Designing a minibinder for an Arm DNA-binding domain

How does a small protein hold on to a surface where oily side chains lie among charged ones? It has to cover the hydrophobic patches while leaving each nearby charge either a partner or access to water. That is the problem posed by this target, an Arm DNA-binding domain-containing protein from Sphingomonadaceae, for an 88-residue minibinder. All structures and binding effects described here are computed, not measured.

Target sequence: MVLTDTAIRNAKPADKPYKVTDSQGLYLLVNPRGSKLWRIKYRIDGVERKLSLGAYPEITLAEARAARDVKRRSKGTPDRRRRGTPFSDNMMLVC

Starting binder: MLTVRLGDSTVRLIRASGNTRELEATVRGRRYTAKAIYDEYDTNETYFVVRDENGRLVPFEHEGVPRSDPDYDRKLLIHLARQLLRNQ

The two are predicted to dock like this:
Amino acid sequence: MVLTDTAIRNAKPADKPYKVTDSQGLYLLVNPRGSKLWRIKYRIDGVERKLSLGAYPEITLAEARAARDVKRRSKGTPDRRRRGTPFSDNMMLVC
Amino acid sequence: MLTVRLGDSTVRLIRASGNTRELEATVRGRRYTAKAIYDEYDTNETYFVVRDENGRLVPFEHEGVPRSDPDYDRKLLIHLARQLLRNQ
């Protein structure tokens, strides 16, 4: 499911926080007081991790997607000039 | 104005309002702006919005600073400094 600016604007506060999902781990958390917080969800070795990016509309949908794309490539560390780790790029582990 | 120096980093508290802190950092000559925001509804943790000199978001993993800590503001500055140094 892919977010649109219209869906974000129309996401109304509820009694409890709830998520509105984009794709590839990006979602918007809608809080009861009306703040809308961007999060990135991803897994490392089966463990789910969450990053906070900031609030809509200060962080735009395009900026949130860009940060998701950068994070997806780095997997929690800045990407190196090449994707390789010490020899474990894919077969062994994790790169 | 609260300021923390850690290694080659200097982080300053620019403004505090409610659950939001505006911060400025210089790390090894590079400047960053940041907001630290306490999420009282879902995570009960502080998240950071960090931008480099070009205004681009700096994605990295965060560890929260407990809001109830009596040294909350100072620890936010230390946390930001440590994470920016680690990401260098």

In the starting model, binder Y47 on strand 5 lies against target L37, S52 and G54, while binder loop residues L57 and P59 cover target I59, E63 and V70. Salt bridges surround these contacts: binder D39 and D42 pair with target R39, binder K35 with target E58, binder R51 with target E63, and binder E61 with target K71. Mutations always refer to the binder, and each variant is compared with the baseline, the best design so far.

Is the D39S/Y47F variant an upgrade or a downgrade for binding?

Prediction: A downgrade, so the starting design stays. Serine gives up the charge that pairs with target R39, and phenylalanine removes the hydroxyl from the ring beside target L37. The variant cannot be placed reliably on the target, and either mutation could be responsible.

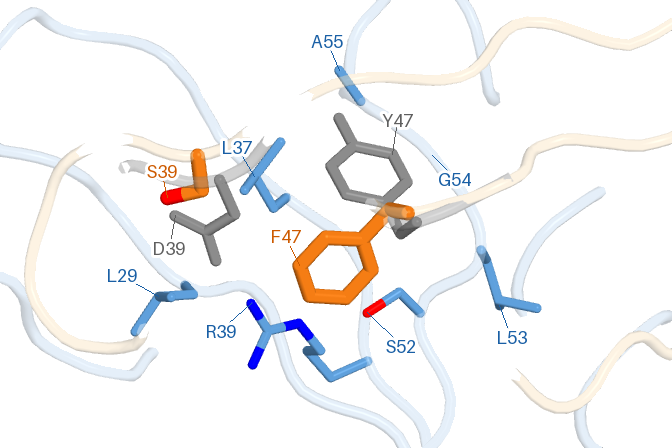
D39S/Y47F, with old side chains in gray and new ones in orange, near target L37, R39, S52 and G54 in blue. In every panel, a dashed line is a polar contact in that particular model; the text goes by what most predictions agree on, which may be fewer bonds.

What is the net effect of D42I on binding?

Prediction: A net loss. The loop aspartate rests against target L29 and pairs with target R39. Isoleucine cannot make that salt bridge, and its branched side chain may suit the loop poorly, though no dependable pose emerges to show this.

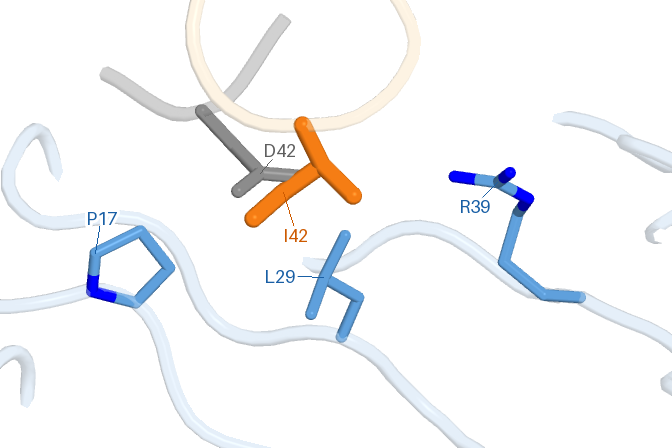
D42I beside target P17, L29 and R39.

What would you expect from D39E/R86E?

Prediction: Expect stronger binding, probably, and this variant becomes the baseline. The binder shifts, and position 39 trades its salt bridge with target R39 for a glancing contact with target S35. Binder E45 now pairs with that arginine, while binder D42 leaves target L29. On the binder's helix, position 86 goes from no lasting contact to grazing target D79. The gain may come from the new seating as a whole, and neither mutation can claim it alone.

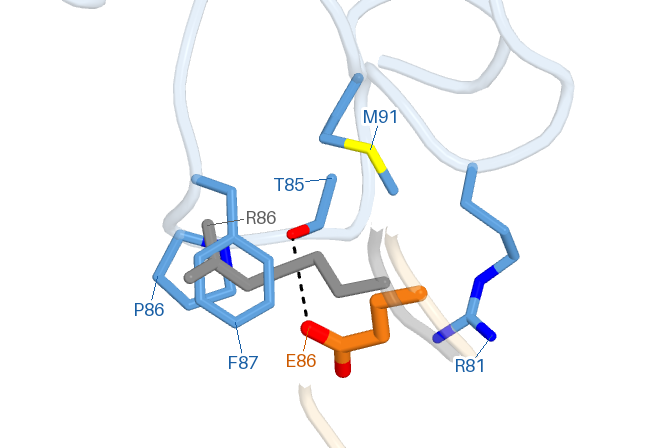
R86E with target R81, T85, P86, F87 and M91.

Does K75R help or harm binding?

Prediction: Neither, really, and the lysine stays. Both side chains are positive, and neither holds a lasting contact with the target from this helix position. A hydrogen bond appears between binder H62 and target S52 without any evident benefit.

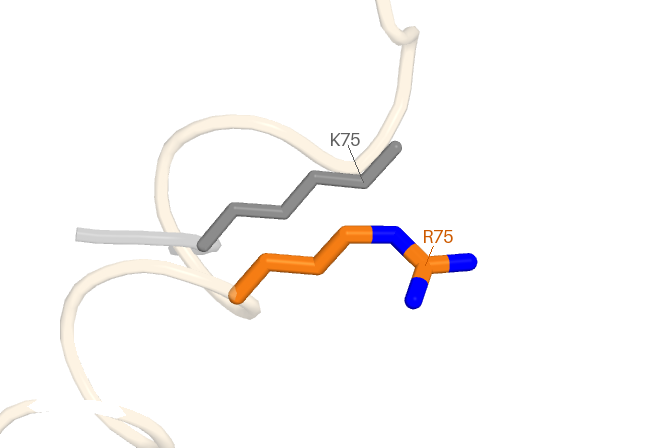
K75R, with no target residue near enough to draw.

How does D42E affect complex formation?

Prediction: Complex formation is predicted to be disfavoured. Binder D42 now sits against target N31, and with glutamate the model finds no convincing arrangement. The charge is unchanged and the side chain is just one methylene longer, which suggests that size or loop geometry matters here.

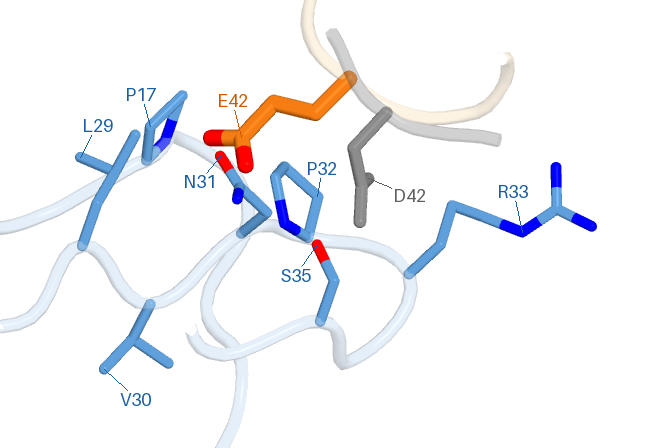
D42E near target L29, N31, P32 and R33.

Is V49A an upgrade or a downgrade?

Prediction: A downgrade. On strand 5, valine and alanine alike only skim target L53, G54 and I59. The binder moves, however, so that its K35 leans on target E58 and its P59 loses target A67. Valine favours strands and may support the binding face more than its light contacts imply.

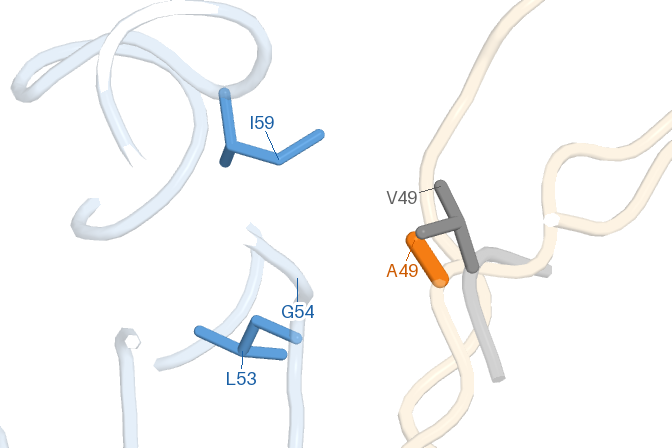
V49A facing target L53, G54 and I59.

What is the net effect of P59M/E86S on binding?

Prediction: No net effect, and neither mutation is kept. Binder P59 nestles among target I40, L51, L53 and A67, whereas methionine meets target L53 and L93 in a different pose. Serine loses the faint contact with target D79. One hydrophobic arrangement may simply be replacing another of similar worth.

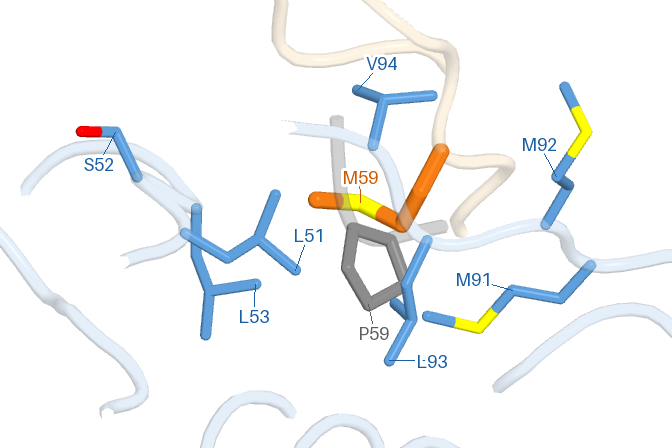
P59M with target L51, L53, M91 and L93.

What would you expect if E45R were applied to the baseline?

Prediction: Expect weaker binding, likely. Binder E45 forms a salt bridge with target R39, and the mutation reverses its charge. No trustworthy pose results, but repulsion from target R39 and nearby K50 is a reasonable explanation.

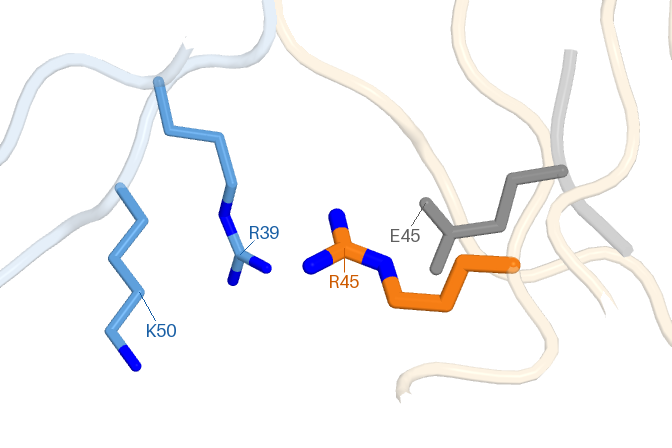
E45R near target R39 and K50.

Does D42Q help or harm binding?

Prediction: It harms binding, and badly. The aspartate that lies against target N31 becomes both longer and neutral, and the binder's placement turns uncertain. Together with isoleucine and glutamate, this suggests that the loop accommodates larger side chains poorly, whatever their polarity.

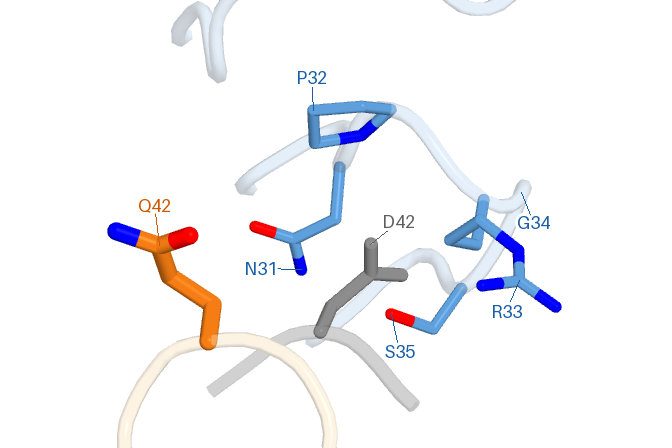
D42Q beside target N31, P32, R33 and S35.

What does Y47E/R82F do to complex formation?

Prediction: Complex formation is predicted to be strongly disfavoured. Binder Y47 covers target L37 and G54, while binder R82 brushes target P86 and F87. Putting a carboxylate on a nonpolar patch in place of a ring is plausibly costly, but with two mutations and no reliable structure, the blame cannot be divided.

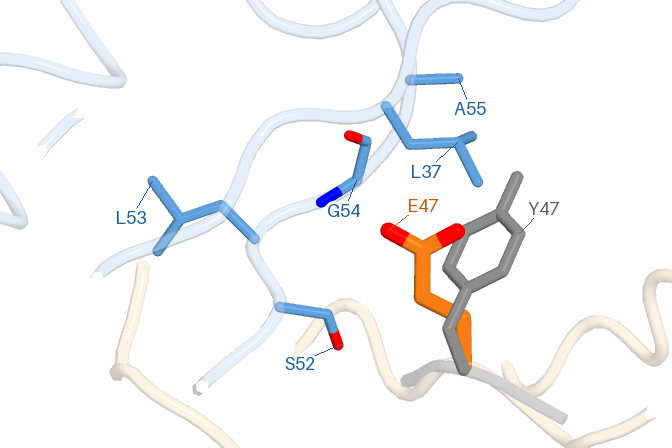
Y47E with target L37, S52, L53 and G54.

For binding, is L57F an upgrade or a downgrade?

Prediction: A downgrade. The leucine fits against target I59, E63 and A67, and the phenylalanine variant has no well-defined pose. Both residues are hydrophobic, so the difficulty may be shape, with a broad, rigid ring unable to fit where leucine does.

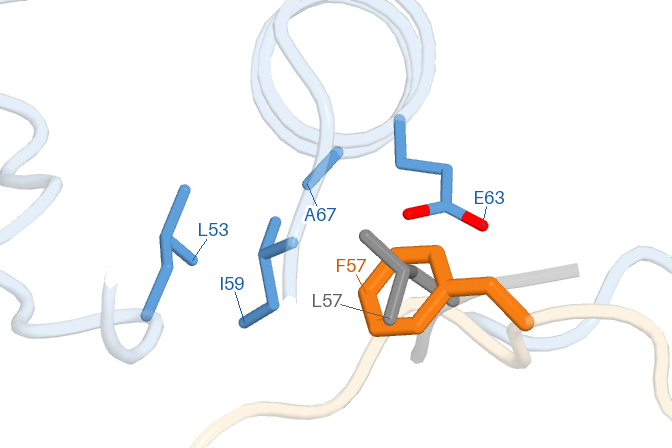
L57F among target L53, I59, E63 and A67.

What is the net effect of altering the baseline with Y47M/F60R?

Prediction: A net loss in binding. Methionine replaces the ring over target L37 and G54, and arginine replaces a residue whose backbone hydrogen-bonds to target S52. The new contacts cannot be read with confidence. Each variant lacking binder Y47 has now fared worse, although always with a second mutation present.

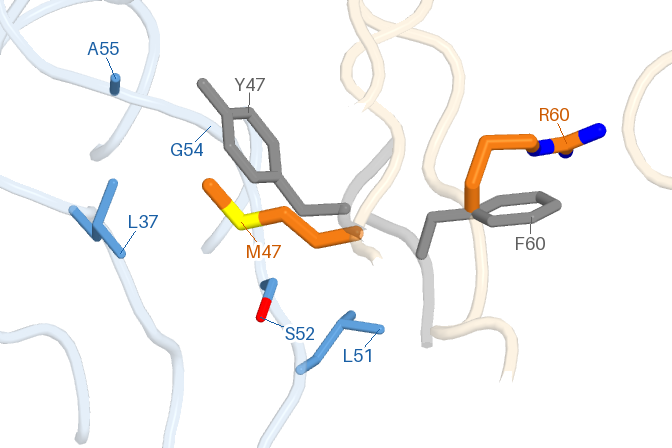
Y47M/F60R near target L37, L51, S52 and G54.

What would you expect from H62P?

Prediction: Expect much stronger binding, and the proline joins the baseline. Histidine hydrogen-bonds to target R39 and touches target S52, whereas proline rests against target K50. That exchange hardly explains so large a gain. Proline restricts the backbone, so it may hold this loop in a shape suited to the target's strand.

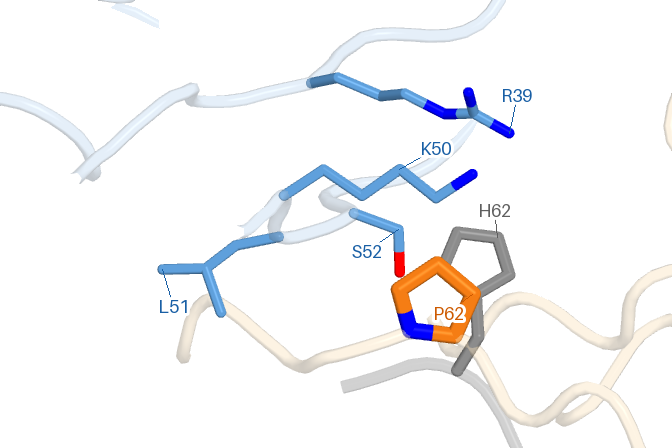
H62P with target R39, K50, L51 and S52.

Does L6D/R51M help or harm binding?

Prediction: It harms binding. Position 6, previously without a lasting contact, now meets target F87 and hydrogen-bonds to its backbone. Methionine, meanwhile, abandons the salt bridge with target E63 and finds no replacement. The lost pair may outweigh the new bond, or aspartate may sit poorly in the binder's first strand.

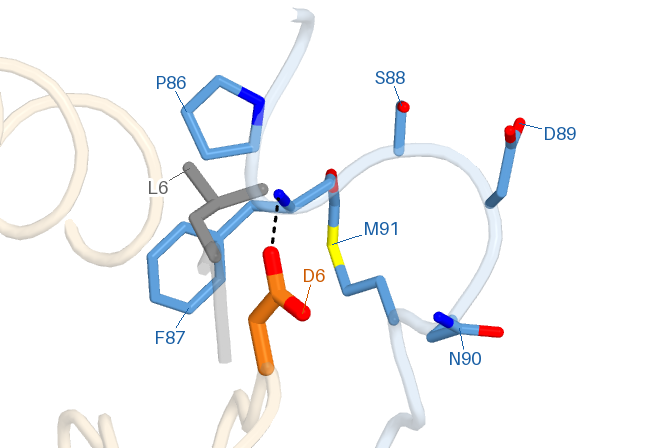
L6D beside target P86, F87, S88 and M91.

How does D42P/F60V affect complex formation?

Prediction: Complex formation is predicted to be favoured, and both mutations are carried forward. Proline keeps the aspartate's contacts with target N31 and P32 and adds target P17. Valine preserves the hydrogen bonds to target S52, which use the binder's backbone, and binder E39 gains one to target S35. Position 42 can evidently do without a charge. Aspartate and proline are both compact and common in turns, which may be what this loop needs, although valine could also account for the gain.

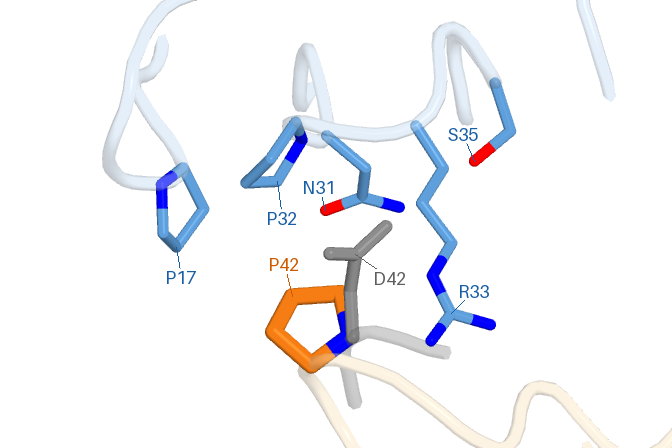
D42P near target P17, N31 and P32.

Is D73N/Q83L/N87Q an upgrade or a downgrade?

Prediction: A downgrade. Binder helix positions 73 and 83 have no persistent target contact before or after, and position 87 loses a slight touch on target K71. Elsewhere, binder T3 and R5 gain backbone hydrogen bonds with target V94 and M92, while binder E39 leaves target L37. These contacts do not readily explain the loss.

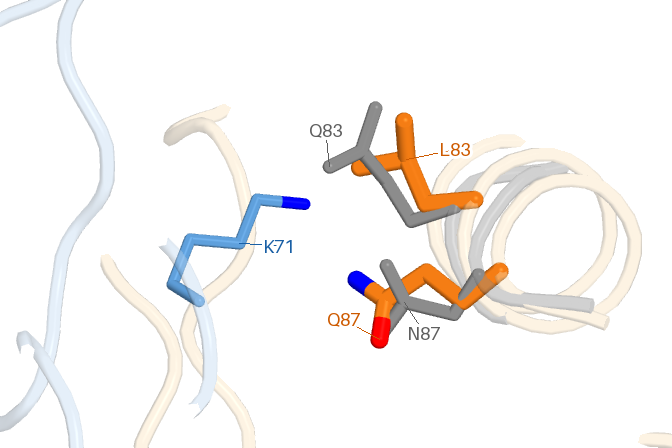
Q83L/N87Q with target K71.

What is the net effect of L2M/E39S/H79D on binding?

Prediction: A net gain, and this variant becomes the baseline. From positions that had no steady partner, binder M2 grazes target V94 and C95, and binder D79 grazes target F87. Serine 39 drops the hydrogen bond to target S35 and keeps only light contact with target L37. Binder T3 now lies against target V94 and pairs with its backbone, and binder Y41 reaches target P17. In exchange, binder P42 loses target P32, binder E45 loses a salt bridge with target K50, and binder F48 loses a backbone hydrogen bond to target S52. Engaging the target's tail may help, but similar pairing appears in the preceding, poorer variant, and no single mutation can be credited.

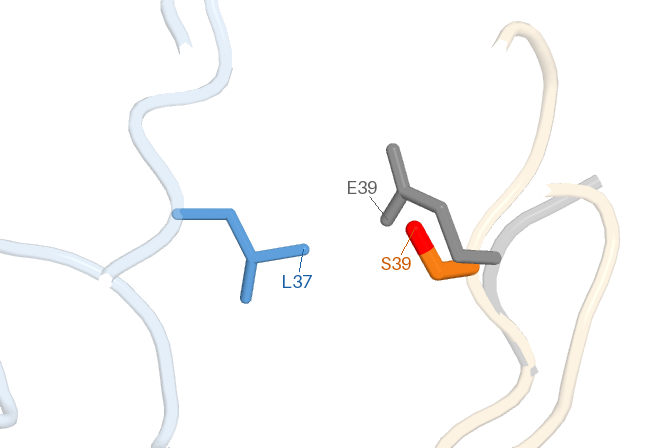
E39S beside target L37.

The best design overall carries L2M/D39S/D42P/F60V/H62P/H79D/R86E relative to the start. It is predicted to bind far better, and its interface is modelled with confidence.

Final binder: MMTVRLGDSTVRLIRASGNTRELEATVRGRRYTAKAIYSEYPTNETYFVVRDENGRLVPVEPEGVPRSDPDYDRKLLIDLARQLLENQ

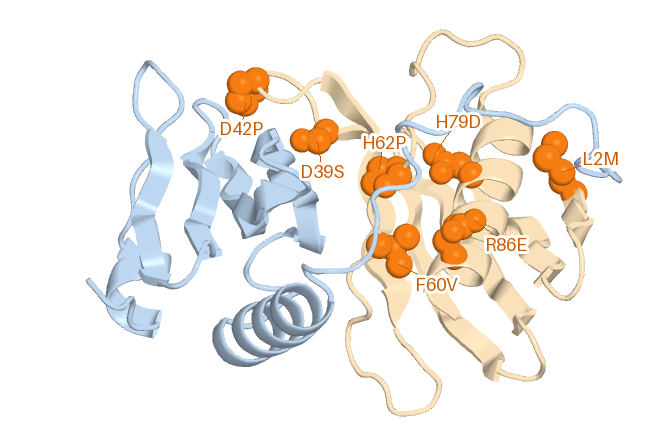
The final complex, with the target in pale blue, the binder in pale orange and side chains that differ from the start as orange spheres.

What does this target want from a binder? The predictions favour a hydrophobic centre of the right shape: tyrosine at binder position 47 over target L37 and S52 to G54, leucine at 57 against target I59 and A67, and valine at 49 in support. Position 59 appears to accept methionine as well as proline, though in a different pose. In the binder's loops, the predictions favour proline at 62 and a compact, turn-friendly residue at 42, while position 60 makes its hydrogen bonds through the backbone.

Around that centre, the favoured design matches charges, pairing binder E45 with target R39, binder R51 with target E63, binder K35 with target E58, and binder E86 with target R83. Binder E61 adds a hydrogen bond to target Y42. Binder residues 3 to 6 run along target M91 to V94, and binder I78 offers a nonpolar side chain to target F87, M91 and L93, although these tail contacts are not tested individually.

The predictions argue against a positive charge at binder position 45, isoleucine, glutamate or glutamine at 42, phenylalanine at 57 and alanine at 49. With less certainty, because those mutations come in pairs, they also argue against giving up binder Y47 or R51.